# Mutations at the interface between a minibinder and an MGMT family protein

The target was an MGMT family protein from Bacteria candidate phyla.

Target sequence: MQPRSDFTKAVYAEIAKVPAGSVISYSQLAVWCGHPGAARVVGQIAHFGDPLLPWHRLVYADGRLAHGYVPGGPTQQKQLLIAEGVRFSNDKVIMKEYQL

Starting binder sequence: SPPPSLSGAAAAIEAAEKAIRKKLRKEYLKKKLEELQNNPAAAAELEKKLPPPTPEDDEGPYAGFTVIDMVKLLLKEEDD

This is the structural model for those sequences.
């Protein structure tokens, strides 16, 4: 068992638990999965990982949306979050209200 | 839950679908790896769209880990 593979599986397990109407940050997810400095790697996992998982619920700590979100970039990510009831201020998720 | 005979057929269908999705995902990752390896500028542009490295990244087990490294890791996981 390789440490990097265990992290990927942990990230999959944790993002799968984020319910509709809530968000989590890249750094928060990295911490929850055991590697506090690995927000960049979480971003890589989100980009190339299992597309059936709710990656649109993953945002920056200040509520900014991901330019690397697939498909459709931050515009598509915003539409999905709005459909789930997430609200925005100045194009950022209101993290105080929606962050787990 | 379905009857035992229907449960057995449903389980077999799910396993076949899972195998097909796994094969398609492996093919996708192989194609993506080739694209990024053959176009370093595209790989660099993708790196800019993802969260930037932190000082902890530079000192941790993921120091220097690239989008190409991630695709390779995910391909290895699909082989396992």
């Amino acid at each position: 068992m390789q440490p990097r593979s265990d992290f990927t599986k942990a990230v999959y397990a944790e993002i799968a638990k984020v319910p509709a109407g809530s968000v989590i940050s890249y750094s928060q997810l990295a911490v929850w999965c055991g590697h506090p400095g690995a927000a960049r790697v979480v971003g890589q996992i989100a980009h190339f990982g299992d597309p059936l998982l709710p990656w649109h619920r993953l945002v920056y700590a200040d509520g900014r949306l991901a330019h690397g979100y697939v498909p459709g970039g931050p515009t598509q990510q915003k539409q999905l979050l709005i459909a789930e009831g997430v609200r925005f201020s100045n194009d950022k998720v209101i993290m105080k209200e929606y962050q787990l | 839950s379905p009857p035992p005979s229907l449960s057995g057929a449903a389980a077999a269908i799910e396993a076949a679908e899972k195998a097909i999705r796994k094969k398609l995902r492996k093919e996708y990752l192989k194609k993506k790896l080739e694209e990024l390896q053959n176009n370093p500028a595209a790989a660099a542009e993708l790196e800019k769209k993802l969260p930037p490295p932190t000082p902890e990244d530079d000192e941790g087990p993921y120091a220097g880990f690239t989008v190409i490294d991630m695709v390779k890791l995910l391909l290895k996981e699909e082989d396992d």

All structures and binding effects described here were predicted by computation, and none was measured in a laboratory.

## The binder loop beside target R4 and R40

In trial 1, the binder mutation Y62→F made predicted binding much stronger. In the loop before helix 4, Y62 had lain against target R4, F7, H35, A38 and V41. F62 kept all but A38, though it lost a backbone hydrogen bond to target R40. This partly nonpolar site may prefer a ring without a hydroxyl, which is costly to bury. The variant became the parent, the design on which further mutations were made.

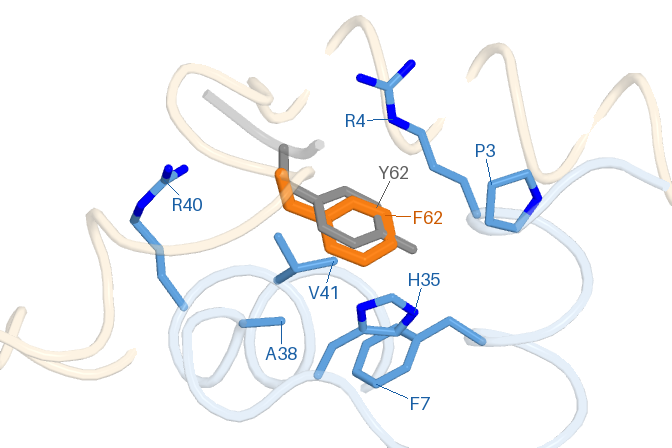
Binder Y62→F near target R4, F7, H35 and V41, with the old side chain gray, the new one orange and target residues blue. Only one of the repeated predictions is pictured each time, with dashes for its possible hydrogen bonds; some don't hold up in repeat predictions, and the text doesn't count them.

Trial 2 introduced K49→R + F65→Y, and the modelled interface deteriorated sharply. In the parent, K49 in helix 2 had grazed target H67 and G68, while loop residue F65 rested on target R4 and hydrogen-bonded through its backbone to target R40 and Q44. The variant could not be placed reliably on the target, so its contacts offered no explanation.

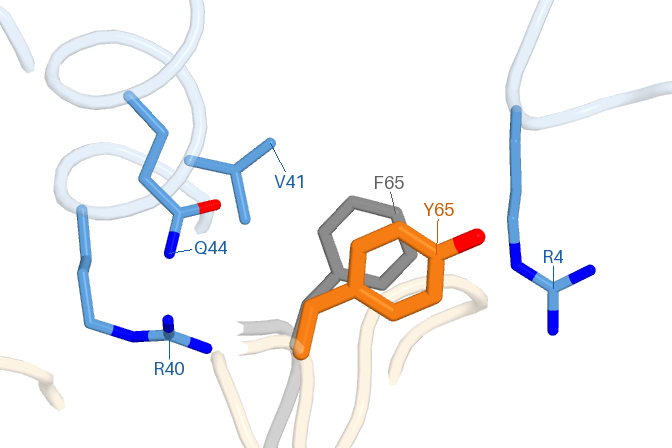
Binder F65→Y with target R4, R40, V41 and Q44.

## Helix 1 and the loop after helix 2

With R25→H + L50→F in trial 3, the modelled interface improved. H25 in helix 1 preserved the arginine's hydrogen bonds to the backbone of target F48 and G49, and its packing against target G49 and P51. Binder loop residue L50 had touched only target Q44, whereas F50 covered G43, Q44 and H47. A broad ring plausibly suited that helical surface, although neither mutation was tested alone. Both were carried forward.

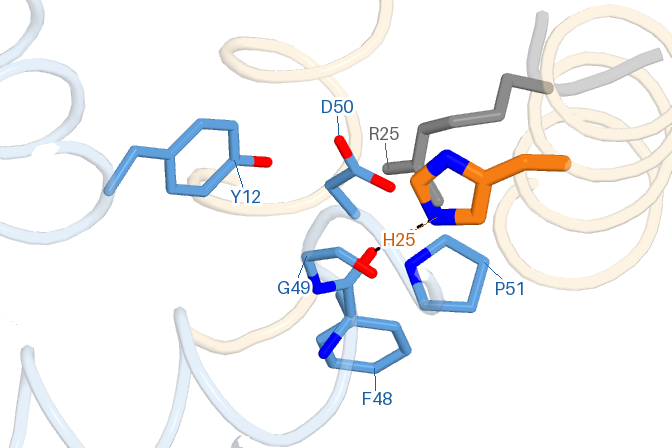
Binder R25→H with target F48, G49, D50 and P51.

Predicted binding was weaker in trial 4, which combined H25→F + P51→D + P53→E + E56→I. Binder F25 lay along target residues 48–51 but could not form the histidine's hydrogen bonds. Binder P51 had nestled among target Y26, A39, R40 and Y60, while D51 only brushed R40. New contacts from binder E53 to target Y60 and A61, and from I56 in helix 3 to target R40, apparently did not compensate.

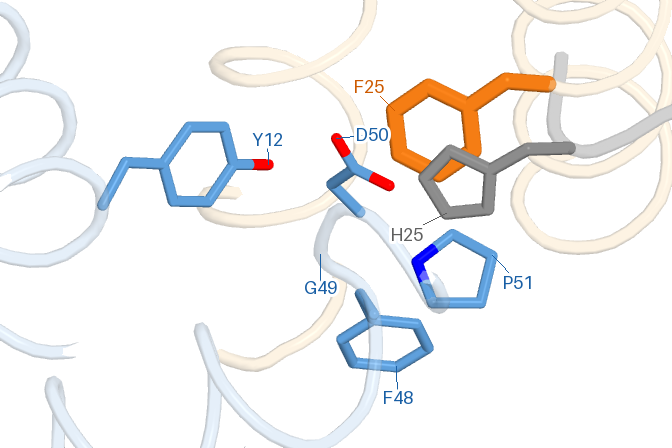
Binder H25→F with target Y12, F48, G49, D50 and P51.

## The binder loops and their flanking helices

Trial 5 tested L29→F + E56→N + A63→I + F65→L, and predicted binding was much weaker. Position 29 in helix 1 still touched target F48, while binder N56 and I63 made no lasting contact. Binder L65 stayed against target R4 but lost the backbone hydrogen bonds to R40 and Q44. Binder K32 and L36 also left target F48, suggesting a disturbance beyond the loop.

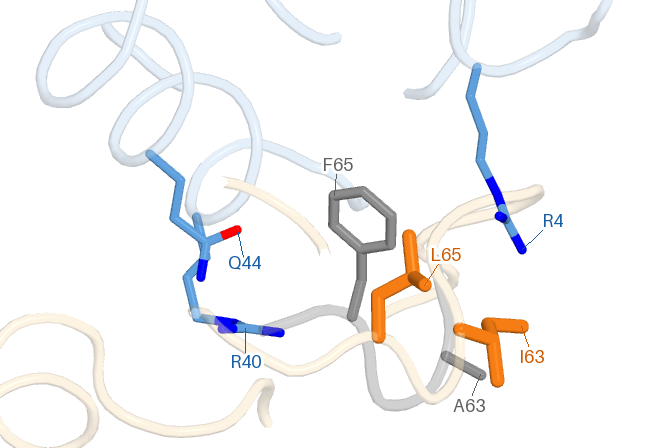
Binder F65→L + A63→I with target R4, R40 and Q44.

The modelled interface deteriorated greatly with E56→D + F62→L + L73→D + L74→R in trial 6. Binder D56 stayed peripheral, and L62 lost the packing on target V41 and the backbone hydrogen bond to R40 that F62 made in this parent. In helix 4, D73 formed a salt bridge with target R4, and R74 a hydrogen bond with target Y12. These polar gains may not have repaid the removal of nonpolar surface.

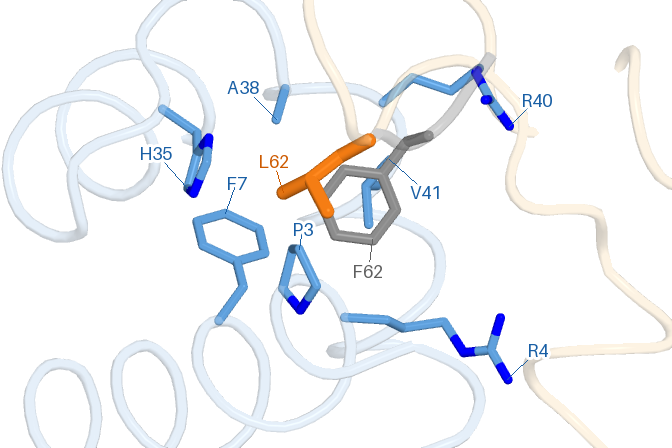
Binder F62→L with target R4, F7, H35, A38 and V41.

In trial 7, F50→N + V67→T gave much weaker predicted binding. The small, polar N50 only skimmed target H47, giving up the ring's coverage of G43 and Q44. T67 in helix 4 still met target F48 but brought a hydroxyl to an aromatic contact. Either change could have reduced hydrophobic burial.

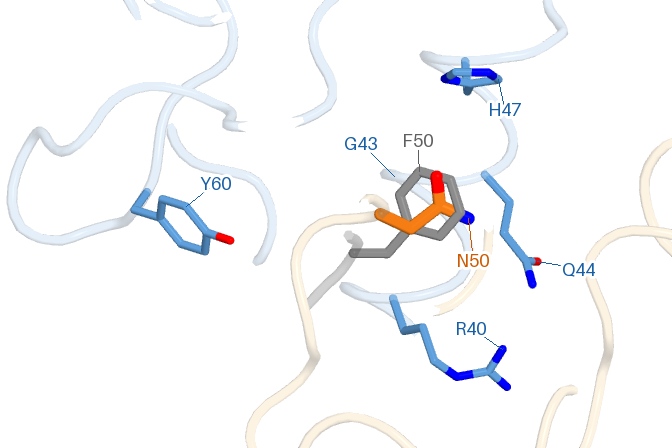
Binder F50→N with target G43, Q44 and H47.

Trial 8 combined L46→V + P51→Y + F62→L + F65→Y, and the modelled interface deteriorated markedly. Shortening L46 in helix 2 removed its contact with target H47 and left little with F48. Binder Y51 found no stable partner, and L62 lost target R4, R40 and V41. Binder Y65 kept the backbone hydrogen bonds but exchanged target R4 for V41. The losses were too widespread to assign to one mutation.

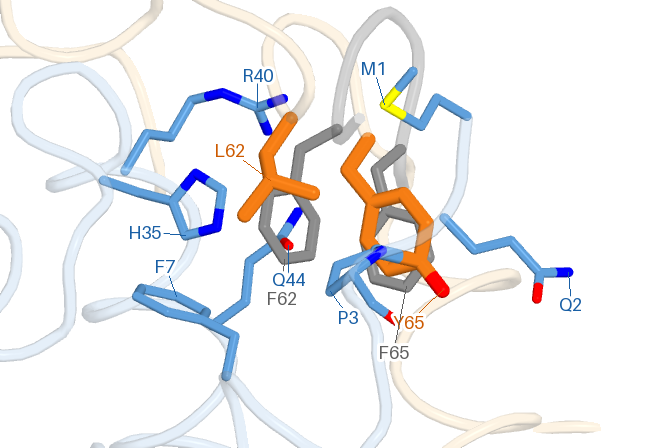
Binder F62→L + F65→Y with target F7, H35, R40 and Q44.

After P53→I + E56→F + F65→E + V67→D in trial 9, predicted binding was far weaker. Binder I53 spread onto target Y26, A39, Y60 and Y69, while F56 stayed marginal. Binder E65 gained a salt bridge to target R4 but lost its backbone hydrogen bond to Q44. Binder D67 hydrogen-bonded to target Q44, yet placed a carboxylate against F48, where shedding water was probably costly.

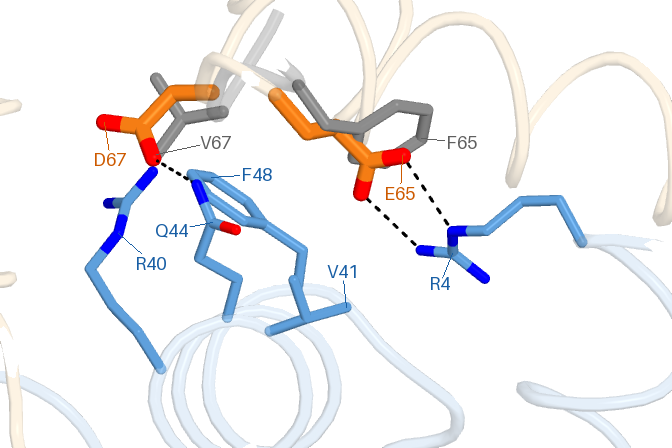
Binder F65→E + V67→D with target R4, R40, Q44 and F48.

Trial 10 paired E47→R + M70→F, and the modelled interface deteriorated substantially. E47 in helix 2 had hydrogen-bonded to target Q44, whereas R47 put a positive charge near target R40. F70 in helix 4 kept the methionine's contacts with target Q44 and I45, but binder F62 and F65 lost their backbone hydrogen bonds to target R40. Charge repulsion, the rigid ring or both may have unsettled the loop.

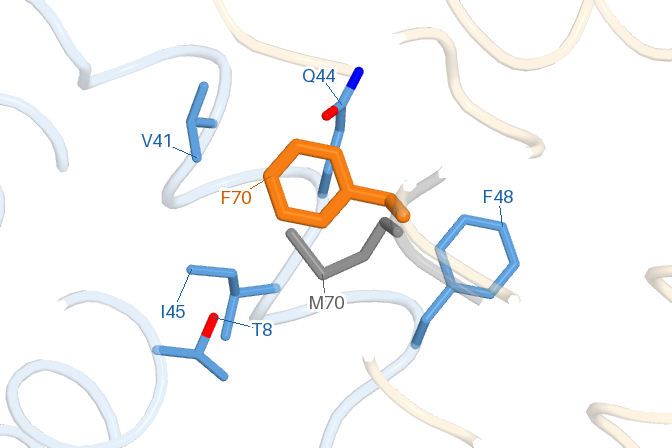
Binder M70→F with target V41, Q44 and I45.

In trial 11, F62→V + F65→M + L73→F + E77→T left predicted binding much weaker. Binder V62 no longer reached target R4 or F7 and lost its backbone bond to R40, although binder M65 retained its own backbone bonds. In helix 4, F73 exchanged target R4 for T8, and T77 lost the glutamate's contacts with target S5 and T8. The short, branched residues probably lacked the necessary reach.

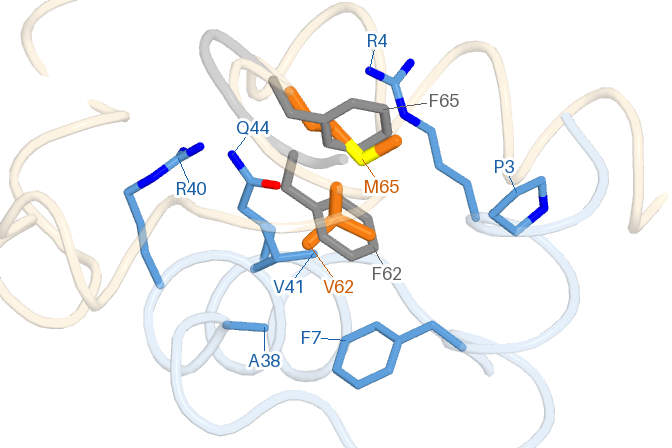
Binder F62→V + F65→M with target R4, F7, R40, V41 and Q44.

## Helix 3 and its surroundings

The single mutation D58→Q in trial 12 left predicted binding essentially unchanged. Neither side chain at this helix 3 position engaged the target steadily, so its charge seemed to matter little. The parent was retained.

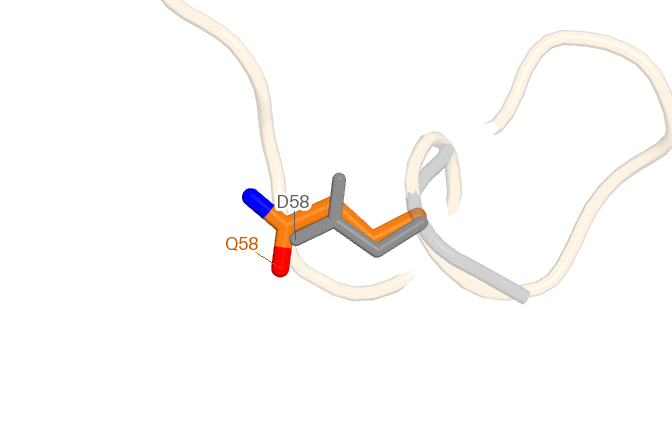
Binder D58→Q, with no target residue near enough to be drawn.

Trial 13 made the substitution T54→V, and the modelled interface deteriorated. The loop threonine had hydrogen-bonded to the backbone of target G37. Valine, similar in shape but lacking the hydroxyl, made no persistent contact. Because this mutation came alone, the lost hydrogen bond was a likely cause.

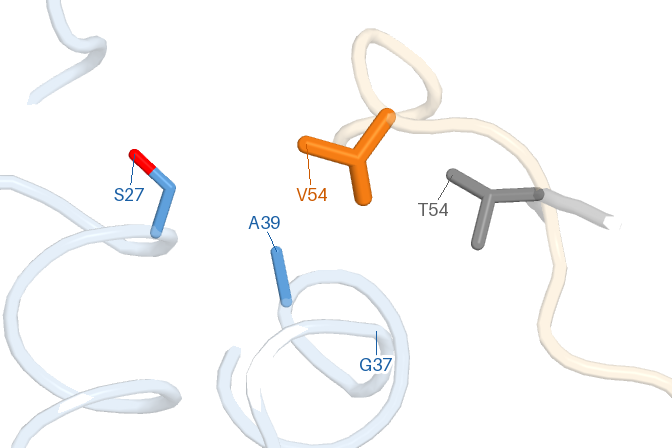
Binder T54→V with target S27, G37 and A39, the old binder superimposed on the new pose.

With E56→D + M70→F in trial 14, predicted binding became far weaker. Binder position 56 lost only a glancing contact with target P36 and G37, and binder F70 added target V41. However, target R40 lost its salt bridge to binder D57 and its hydrogen bond to the binder F62 backbone. That hydrogen bond had also vanished in trial 10, suggesting that a ring at position 70 disturbed the neighbouring loop.

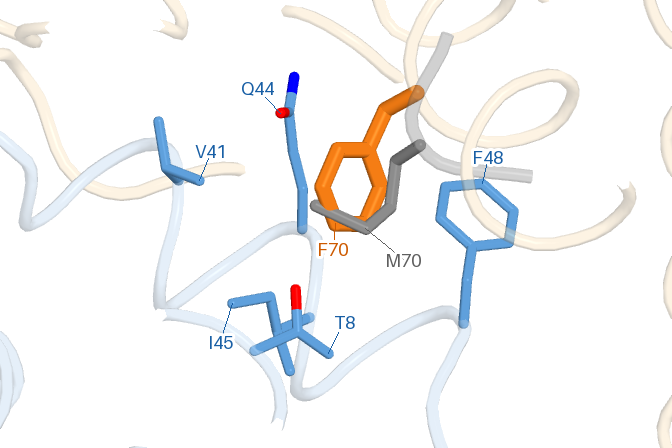
Binder M70→F with target T8, V41, Q44, I45 and F48.

## Helices 1 and 4 around target F48

Trial 15 introduced L36→F + A63→V + M70→L + V71→S, and the modelled interface deteriorated severely. In the parent, L36 and V71 had both leaned on target F48, M70 had covered target Q44 and I45, and A63 had no regular partner. No dependable binding arrangement emerged for the variant, so disrupted nonpolar packing remained only a possible explanation.

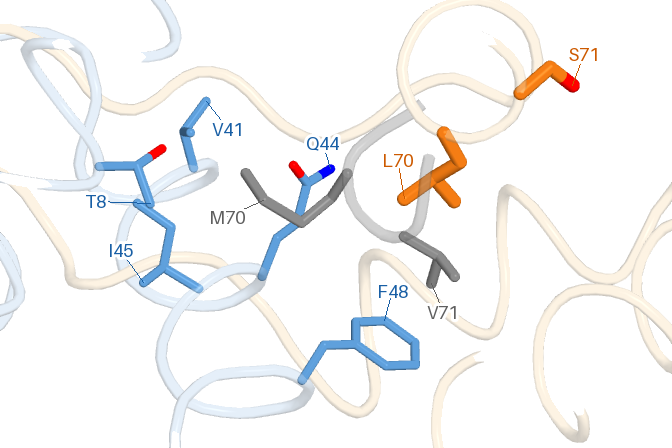
Binder M70→L + V71→S with target Q44, I45 and F48, the variant superimposed on the parent's pose.

In trial 16, I13→V + H25→F + P53→E + V67→A produced weaker predicted binding. Binder position 13 stayed outside the interface, and A67 still touched target F48. Binder F25 again lacked the hydrogen bonds to the target backbone, while E53 left target R40 for S27, Y60 and A61. Trial 4 had also contained H25→F + P53→E, so their effects could not be separated.

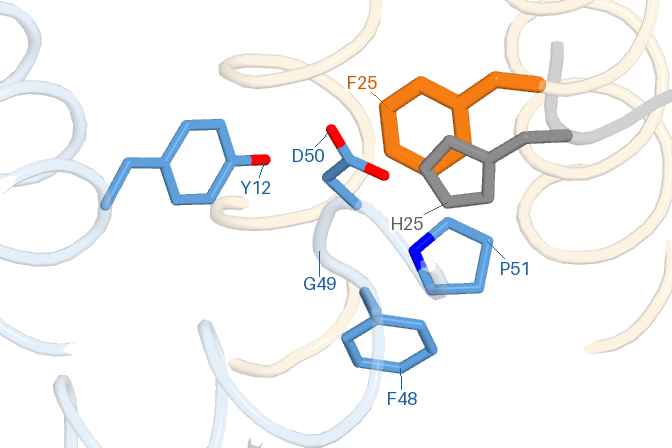
Binder H25→F with target F48, G49, D50 and P51.

Predicted binding was much weaker with E56→Q + V71→K in trial 17. The variant's position on the target was too uncertain for its contacts to be read. Binder E56 had been marginal, whereas V71 had sat against target F48, making a charge in that nonpolar cluster the more plausible cause.

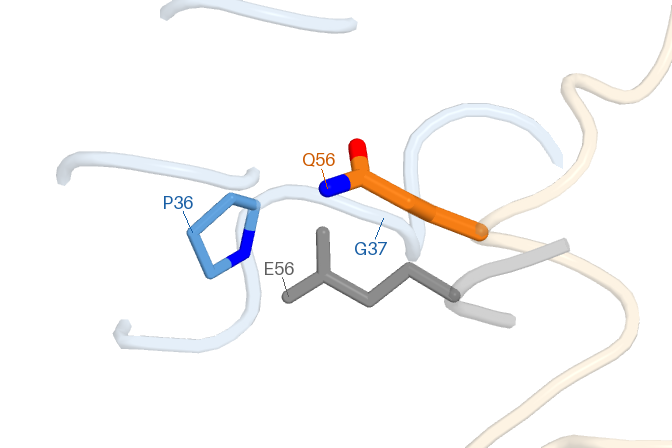
Binder E56→Q with target P36 and G37.

Trial 18 combined P3→Y + K32→Q + V67→A + E77→M, and the modelled interface improved. Binder Y3, near the N terminus, made no sustained contact, and Q32 and A67 both remained on target F48. Binder E77 had hydrogen-bonded to target S5 and touched T8, whereas M77 lay along S5, T8 and K9. Its flexible, nonpolar chain may have suited that helix face, although its contribution was not isolated. This variant became the parent.

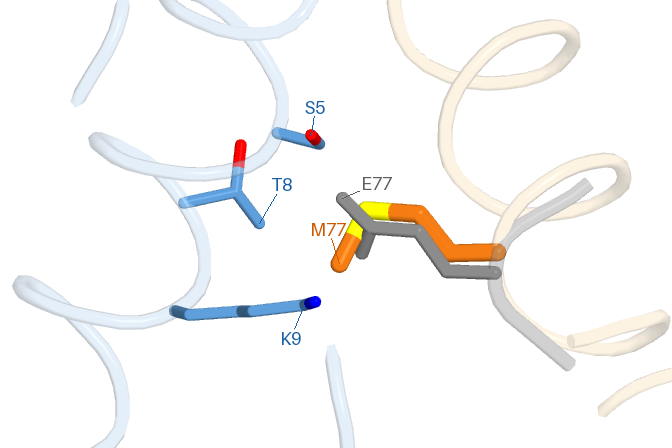
Binder E77→M with target S5, T8 and K9.

In trial 19, R21→I + P51→F + P53→Q + L74→F made predicted binding far weaker. I21 in helix 1 added target P51, and F74 in helix 4 extended from target F48 to T8, Y12, I45 and G49. However, binder F51 left the proline's site for target G43, Q44, H47 and F48, and binder Q53 scarcely reached target R40. Binder Q32 and L36 also lost target F48, so the new rings may have displaced existing packing.

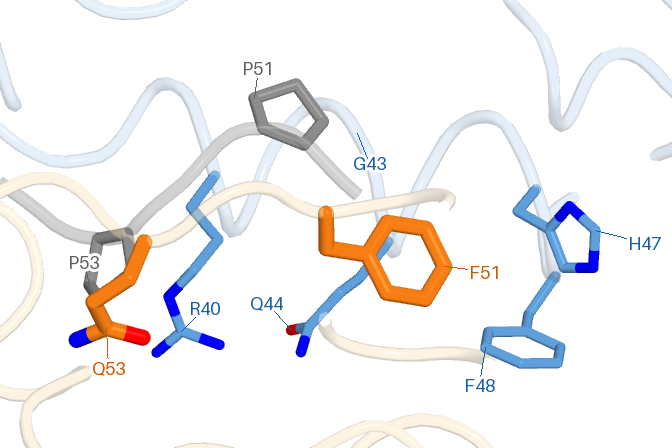
Binder P51→F + P53→Q with target R40, G43, Q44, H47 and F48, the old binder superimposed on the new pose.

## The interface as a whole

The best design came from trial 18 and carried P3→Y + R25→H + K32→Q + L50→F + Y62→F + V67→A + E77→M. Its predicted binding was much stronger than that of the starting design, and its interface was modelled with confidence.

Final binder sequence: SPYPSLSGAAAAIEAAEKAIRKKLHKEYLKKQLEELQNNPAAAAELEKKFPPPTPEDDEGPFAGFTAIDMVKLLLKMEDD

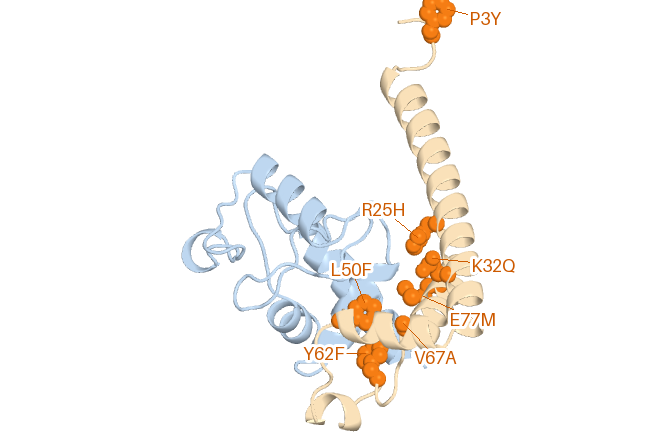
The final complex, with the target pale blue, the binder pale orange and side chains that differ from the start as orange spheres.

The predictions favored a binder that surrounded target F48 with mostly aliphatic side chains, here L29, L36, L46, A67, V71 and L74. They also favored phenylalanine at binder position 62, against target R4, F7 and V41, which was the only gain traced to a single mutation. Evidence from combined mutations supported phenylalanine at binder positions 50 and 65, proline at 51 beside target Y26 and Y60, and flexible methionines at 70 and 77 along the target's helices.

The favored polar contacts mostly involved a backbone. Binder H25 bonded to the main chain of target F48 and G49, binder T54 to that of target G37, and the binder backbone at 62 and 65 held target R40, with 65 also engaging Q44.

The changes to avoid, according to the predictions, were removal of the hydroxyl at binder position 54 and, less certainly because they came in combinations, smaller residues at 50 or 62, polar or charged residues at 67, 71 or 74, a positive charge at 47, and rings at 51 or 70. New salt bridges and wider contacts did not rescue variants that had lost packing around target F48 or the loop's hydrogen bonds to target R40.